# Editing a nanobody against a bacterial thioredoxin family protein

The target was a bacterial protein of the thioredoxin family, or possibly one domain of it.

Target sequence: MSDLKIEVFGAGCAKCRKTQELFMRALSEMGIAADVQHITDMNEMINRGVMFTPAVFINGEKVIEGKVPTLPEVFSLLRNAGAGP

Starting nanobody (VHH): EVQVVESGGGLVQPGGSLRLSCAASGFSPGSEIAYVGWYRQAPGNQHERVAIIDRGGSTDYPDSVKGRFTISRDNAKNTGYLQMNSLKSEDTAVYYCATLINLDDGSARLYWGQGTQVTVSS

Here is the predicted structure of the unmutated complex.
């Protein structure tokens, strides 16, 4: 399972940028390749049922909405999605 | 308390024009509107995107309204507008304003207005 798809929803908010940075840092530390997309489109938020940002989807599943995770939480979410050892 | 209030709807003949307003209030001075969007819903249908404008003025429209509808915003007044020209009967719907507001705690939240009825009929 080397092809993770990570979607970070945000409209330029500070928490959204921090959340994206935490995921990028975690992926780098785990040595894992992933397709990371930053989605700023309000229409896409509405279509995906996102009411609060930051919001994060991993492989199509919403795992975070309305908060910035801690780095340990990000590692846990990535492992739960089948990433890394 | 954040409030989003639409106005400007009404009854108009085909070929006519209406201008909708969307006033956002009740958020802190450190907050800002990231996006204003207009969506519409006719009875029995799902919401349809009509227009979106970002803080920088970049706009997006579906083909069904392109060239007839223009979204704009006045950031000083926290108000968005939808100018609707060359109206057709198929434009009849309740029009909803959606605002995505960057809050001063660093998050963003989507707010919907109550809707304003637009009826295009002879």
């Amino acid at each position: 399972m080397s092809d993770l798809k990570i979607e970070v929803f945000g409209a330029g908010c500070a928490k959204c940028r921090k959340t994206q940075e935490l995921f990028m840092r975690a992926l780098s530390e785990m040595g894992i390749a992933a397709d990371v997309q930053h989605i700023t489109d309000m229409n896409e938020m509405i279509n995906r049922g996102v009411m609060f940002t930051p919001a994060v989807f991993i492989n199509g599943e919403k795992v975070i909405e309305g908060k910035v995770p801690t780095l340990p939480e990000v590692f846990s979410l990535l492992r739960n999605a089948g990433a890394g050892p | 308390e954040v409030q989003v209030v639409e106005s400007g709807g009404g009854l108009v003949q085909p070929g006519g024009s209406l201008r909708l307003s969307c006033a956002a209030s009740g958020f802190s001075p450190g907050s800002e509107i990231a996006y204003v969007g207009w969506y519409r819903q006719a009875p029995g249908n799902q919401h349809e995107r009509v227009a979106i404008i970002d803080r920088g003025g970049s706009t997006d429209y579906p083909d069904s309204v392109k060239g007839r509808f223009t979204i704009s915003r006045d950031n000083a007044k926290n108000t968005g507008y939808l100018q609707m020209n060359s109206l057709k009967s198929e434009d009849t719907a309740v029009y909803y304003c959606a605002t995505l507001i960057n809050l001063d705690d660093g998050s963003a939240r989507l707010y919907w207005g109550q809707g304003t009825q637009v009826t295009v009929s002879s």

The site on the target had three parts: a helix presenting M42, N43, M45 and I46, a loop running through M51, F52 and T53, and the segment around C13 and K15. The nanobody met the helix with its three binding loops (CDR1, CDR2 and CDR3) and some framework residues, while CDR3 also reached the other two parts. Residues are numbered sequentially along each chain, not by an antibody convention.

All structures and binding outcomes here came from computation, not experiment. Each design was made from, and compared with, the best one so far, called the current lead.

## Y35I

In CDR1, Y35 hydrogen bonded to the backbone of target T40 and rested against target M42. Variant Y35I behaved as a compromised binder in the predictions. It gave no reliable bound structure, but isoleucine has neither the reach nor the hydroxyl of tyrosine, so losing the hydrogen bond was a likely cause.

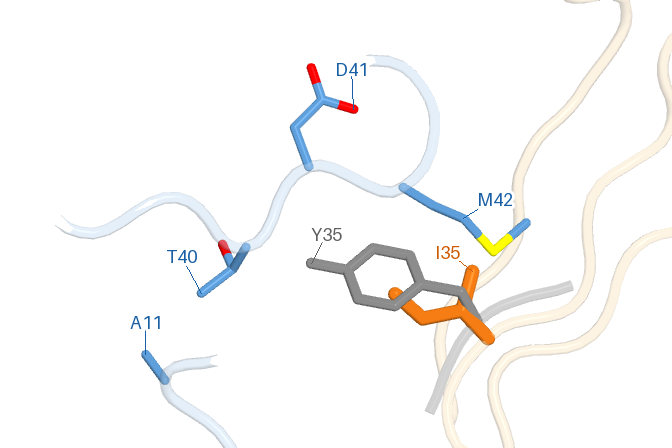
Y35I, with the old side chain in gray, the new one in orange, and target A11, T40, D41 and M42 in blue. Each close-up shows one of several predicted models, with close polar atoms joined by dashes; only those that persist from model to model count as bonds in the text.

## A108Y

A108, in CDR3, used its backbone to hydrogen bond with target T53. The A108Y variant was predicted to bind less strongly. Its placement on the target was uncertain; a rigid aromatic ring may have been hard to fit without disturbing the paired backbones.

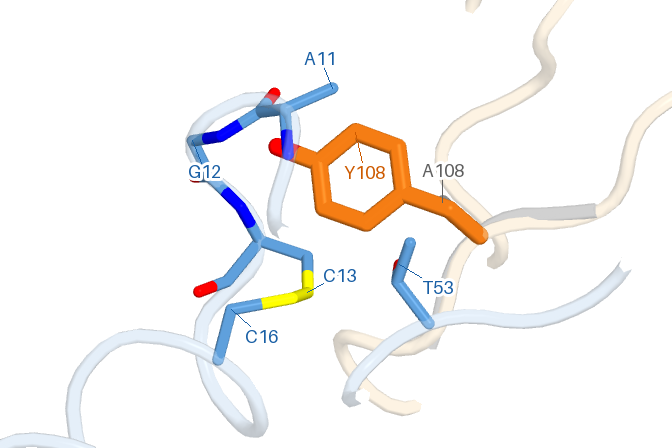
A108Y laid onto the earlier design's pose, near target A11, G12, C13, C16 and T53.

## Y35F

This edit kept the ring of binder Y35, which lay against target M42, and removed the hydroxyl available to the backbone of target T40. The modelled interface after Y35F was plausibly less stable. No dependable pose emerged, but the result suggested that a ring alone could not replace tyrosine and its hydrogen bond.

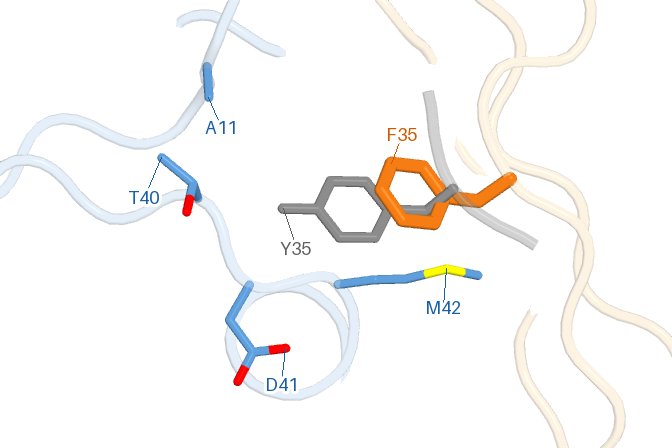
Y35F beside target A11, T40, D41 and M42.

## L110I

L110, in CDR3, touched target M42, I46 and M51 and shared a backbone hydrogen bond with M51. Variant L110I behaved as an improved binder in the calculations and became the current lead.

I110 kept the backbone bond and now sat against target M45 and I46. Isoleucine branches next to the backbone and favors an extended chain, so it may have steadied the pairing with the target loop while fitting the helix's hydrophobic face.

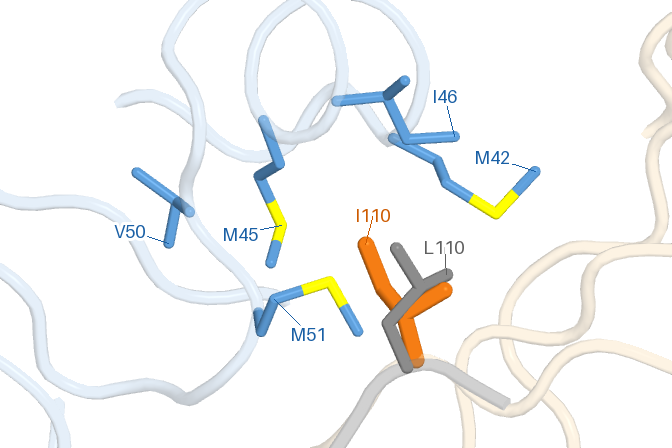
L110I among target M42, M45, I46, V50 and M51.

## A98F+L100V

Two CDR3 residues changed together: A98, which touched target M42, and L100, which touched target A11, M42 and M45. The A98F+L100V variant was predicted to bind far less strongly, and its contacts could not be assigned. Phenylalanine may have crowded M42, or valine may have left a gap; the pair did not separate these possibilities.

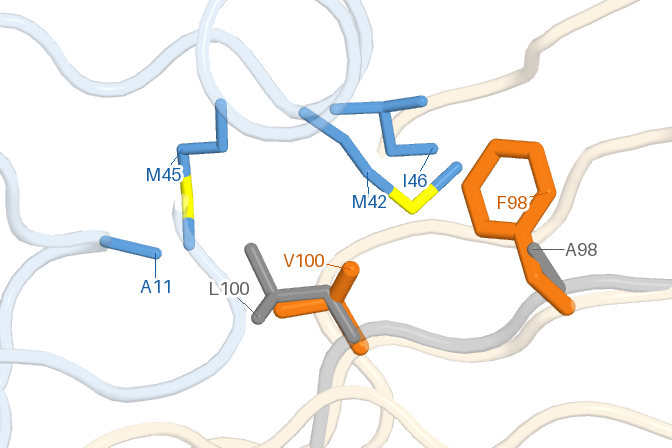
A98F+L100V laid onto the earlier design's pose, with target A11, M42, M45 and I46.

## G37H

G37, in CDR1, only grazed target M42. The computed interface after G37H was plausibly much less stable, with no trustworthy bound arrangement. A glycine that makes little contact can still matter by leaving room, and a histidine ring probably intruded on space needed by the target helix.

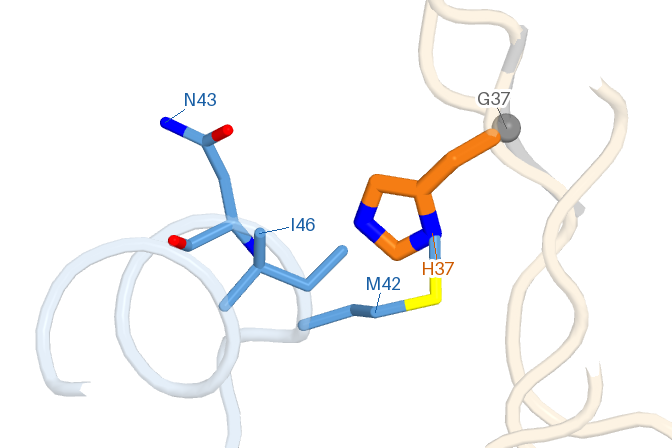
G37H laid onto the earlier design's pose, near target M42, N43 and I46.

## G106L

G106, in CDR3, formed a hydrogen bond between its backbone and that of target K15. Variant G106L was modelled as a severely compromised binder and could not be placed reliably. Glycine allows turns that other residues resist, so leucine may have distorted the loop or blocked its close approach to the target.

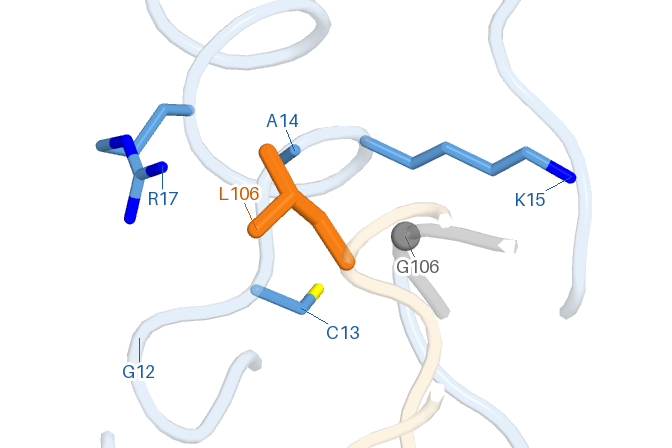
G106L laid onto the earlier design's pose, beside target G12, C13, A14, K15 and R17.

## L100I

Binder L100 lay against target A11, M42 and M45, and this edit moved its branch point without changing its size. The L100I variant was expected to bind far less strongly. With no reliable structure, the reason could only be inferred: leucine's forked tip may have fitted the two methionines in a way isoleucine could not.

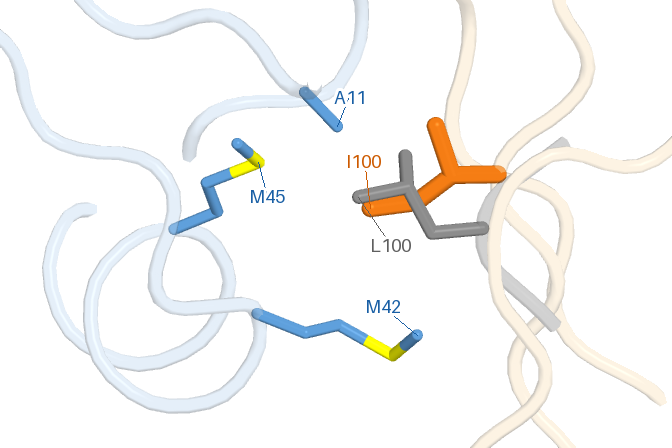
L100I with target A11, M42 and M45.

## Y35I on the L110I background

In the current lead, binder Y35 touched target T40 and M42 and hydrogen bonded to the T40 backbone. The interface after Y35I was predicted to be much less stable.

I35 retained only the contact with M42. In CDR2, I52 also lost its contacts with target M42 and N43, suggesting that the tyrosine helped position neighboring parts of the interface.

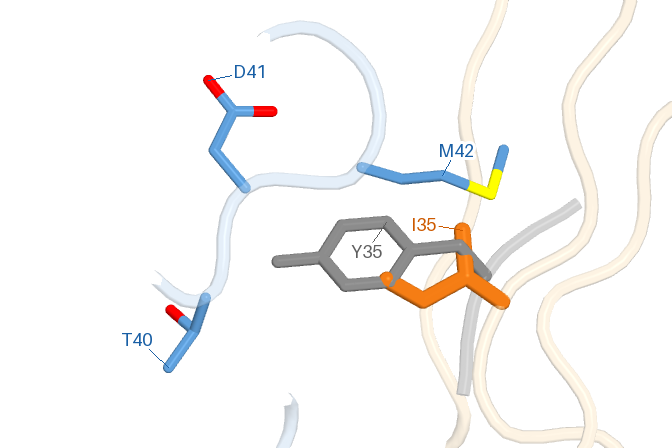
Y35I near target T40, D41 and M42.

## A98I+D105F

Within CDR3, A98 touched target M42 and D105 formed a salt bridge with target K15. Variant A98I+D105F behaved as a greatly compromised binder in the predictions, and its pose was unresolved. Added bulk beside M42 or a hydrophobic ring beside the lysine could have been responsible, but neither edit was tested alone.

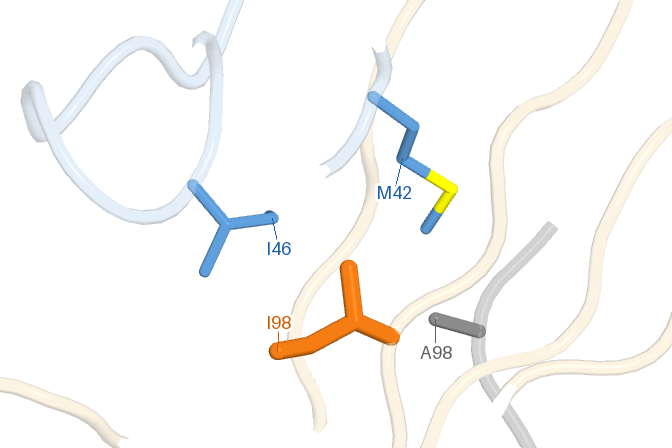
A98I beside target M42 and I46.

## N102E

N102, in CDR3, hydrogen bonded to the backbone of target A11. By prediction, the N102E variant probably bound about as strongly as the current lead, and the edit was not kept. E102 rested against A11 without the hydrogen bond, suggesting that the bond contributed little or that the new contact made up for it.

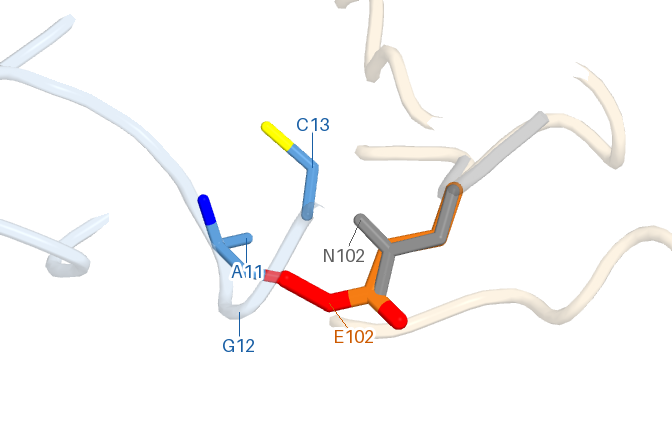
N102E near target A11, G12 and C13.

## I52H

Binder I52, in CDR2, leaned on target M42 and N43. The modelled interface after I52H was plausibly less stable. H52 still met M42 but no longer touched N43. A flat, more polar ring probably covered this part of the helix less well than a branched hydrocarbon.

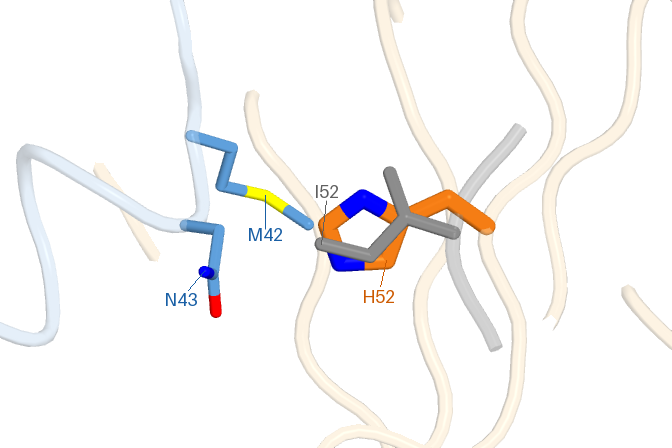
I52H with target M42 and N43.

## N102E+S107N

Both edits fell in CDR3, where N102 bonded to the backbone of target A11 and S107 lightly brushed target C13, K15 and T53. Variant N102E+S107N was computed to be a severely compromised binder, with no clear pose.

Because N102E alone had made little difference, suspicion fell on S107N or on the combination. Asparagine's longer side chain may have been awkward so close to the target.

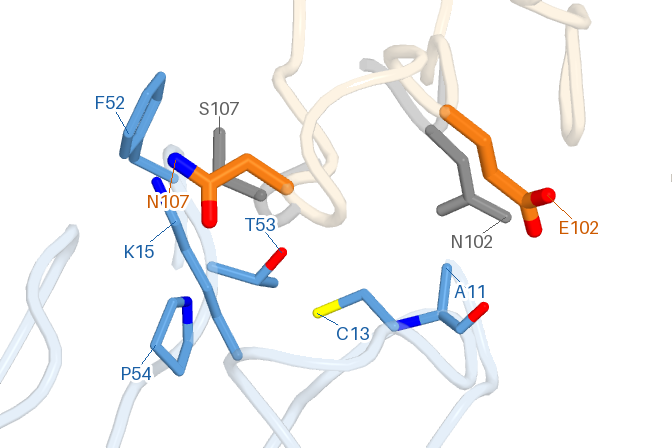
N102E+S107N among target A11, C13, K15, F52, T53 and P54.

## A108L

This edit put a branched hydrophobic side chain at binder A108, whose backbone paired with target T53. The A108L variant was predicted to bind far less strongly, and its contacts remained uncertain. Like tyrosine, leucine may have brought bulk near the target backbone without suitably placed polar groups to compensate.

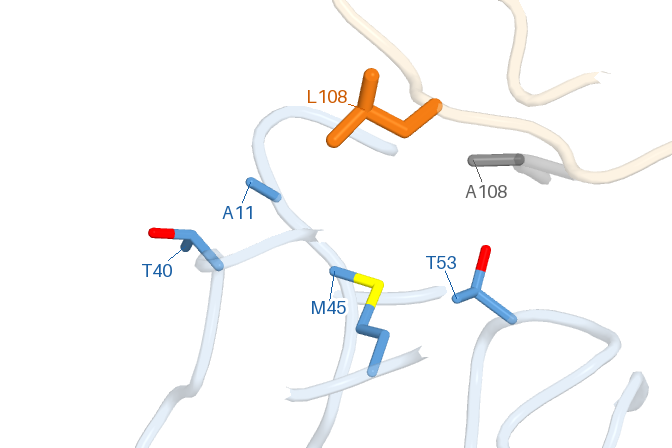
A108L near target A11, T40, M45 and T53.

## R109L

R109, in CDR3, lay against target F52. The computed interface after R109L was plausibly much less stable. No convincing complex was obtained. Arginine can lay its long chain and flat, charged tip along an aromatic ring, an arrangement that leucine probably could not reproduce.

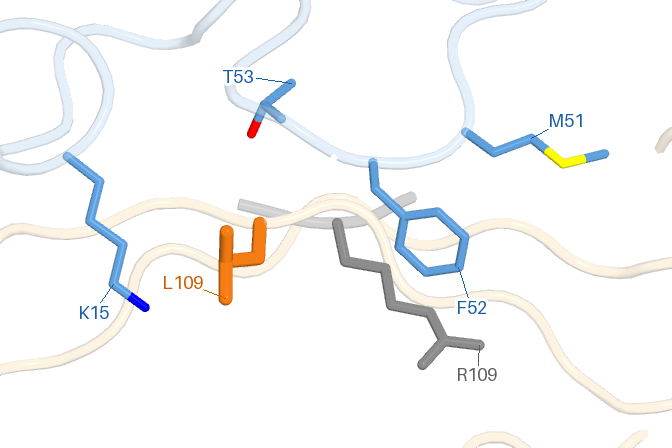
R109L beside target K15, M51, F52 and T53.

## S107T

Binder S107 made only glancing contact with target C13, K15 and T53, and threonine added a methyl group. Variant S107T behaved as an improved binder in the predictions, so the current lead now carried L110I+S107T.

T107 settled against K15, while binder D105 lost its salt bridge to that lysine. Compact packing and a stiffer loop may have outweighed the lost charge pair.

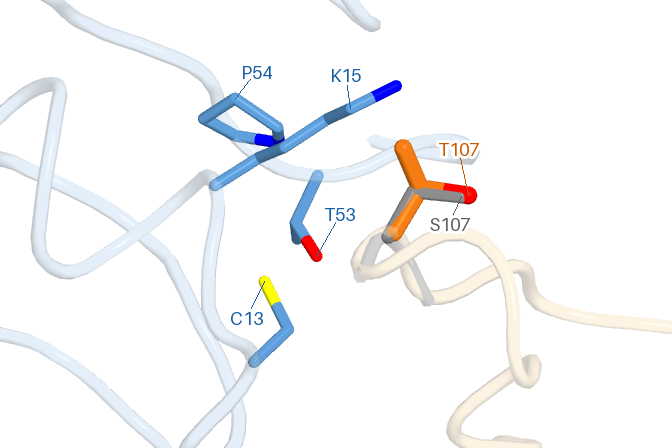
S107T with target C13, K15, T53 and P54.

## V36I

V36, in CDR1, scarcely reached target M42. The V36I variant was expected to bind about as strongly as the current lead and was not carried forward. I36 had the same marginal contact, so its extra carbon apparently added nothing to the interface.

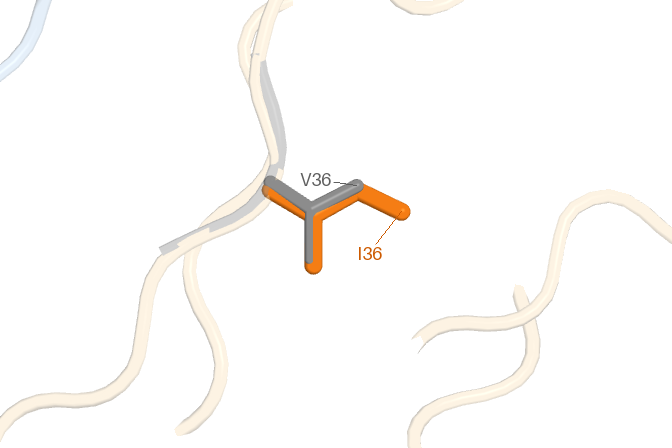
V36I, with no target residue close enough to be drawn.

## L100I on the L110I+S107T background

Binder L100 still touched target A11, M42 and M45. The interface after L100I was predicted to be much less stable, again without a dependable pose. The same result on two backgrounds supported the inference that this position needed a particular shape as well as hydrophobicity.

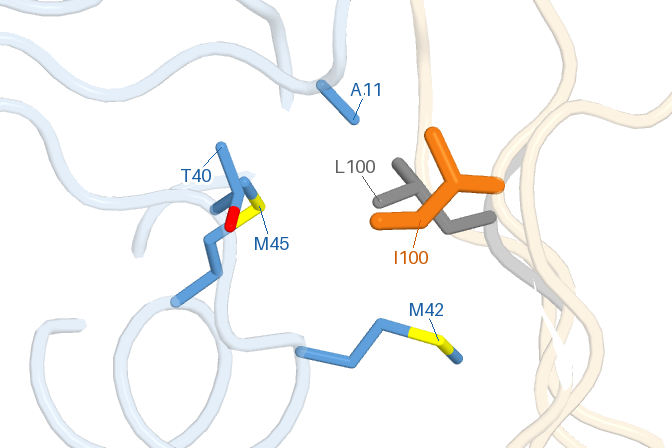
L100I near target A11, T40, M42 and M45.

## E32Y+A108E

E32, in CDR1, had no consistent contact with the target, while A108, in CDR3, held target T53 through backbone hydrogen bonds. Variant E32Y+A108E was modelled as an improved binder and became the current lead.

Y32 only brushed target G12. E108 kept the backbone bonds, touched target G10, A11, C13 and T53, and added side-chain hydrogen bonds to T53 and to the backbones of A11 and G12. Meanwhile, target A11 lost its contact with binder L100 and its hydrogen bond with binder N102.

A carboxylate on a flexible arm can accept hydrogen bonds from backbone NH groups, which could explain why glutamate suited a place where tyrosine and leucine had not. The contacts pointed toward A108E, but neither edit was tested alone, so the gain belonged to the pair.

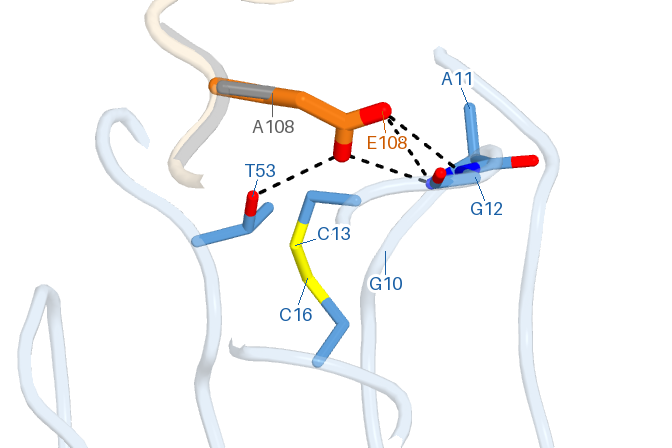
A108E among target G10, A11, G12, C13, C16 and T53.

## E32Y+S107T+A108E+L110I

The best design overall carried these four edits. It was predicted to bind far better than the starting nanobody, and its interface was modelled with confidence.

Final nanobody: EVQVVESGGGLVQPGGSLRLSCAASGFSPGSYIAYVGWYRQAPGNQHERVAIIDRGGSTDYPDSVKGRFTISRDNAKNTGYLQMNSLKSEDTAVYYCATLINLDDGTERIYWGQGTQVTVSS

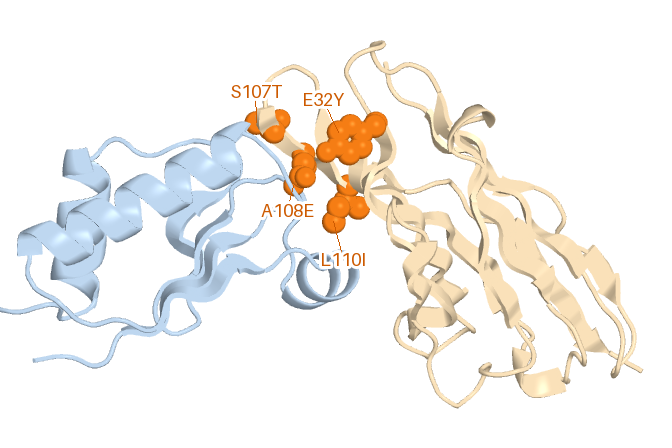
The whole final complex, with the target in pale blue, the binder in pale orange, and side chains that differ from the start as orange spheres.

## What this target wants from a binder

At the target helix, the predictions favored a closely fitted hydrophobic surface around M42, built from binder Y35, I52, A98 and L100. Tyrosine at 35 also supplied a hydrogen bond to the backbone of target T40, and glycine at 37 probably left needed room. Framework residues Y39, R49 and W112 covered target N43 and I46, although no edit tested them.

Along CDR3, the favored design bonded the backbones of G106, E108 and I110 to those of target K15, T53 and M51, respectively. The preferred binder residues were glycine at 106, threonine at 107, arginine at 109 against target F52, and isoleucine at 110. Glutamate at 108, introduced together with Y32, offered hydrogen bond acceptors to the backbone of target A11 and G12.

The predictions disfavored removing the hydroxyl at binder position 35, adding bulk at 37 or 106, and placing histidine at 52, isoleucine at 100, leucine or tyrosine at 108, or leucine at 109. Larger residues at 98, valine at 100, phenylalanine at 105 and asparagine at 107 fared poorly too, but were seen only in paired edits. Overall, the predictions favored exact side-chain shape and polar partners for the target's backbone over added hydrophobic bulk.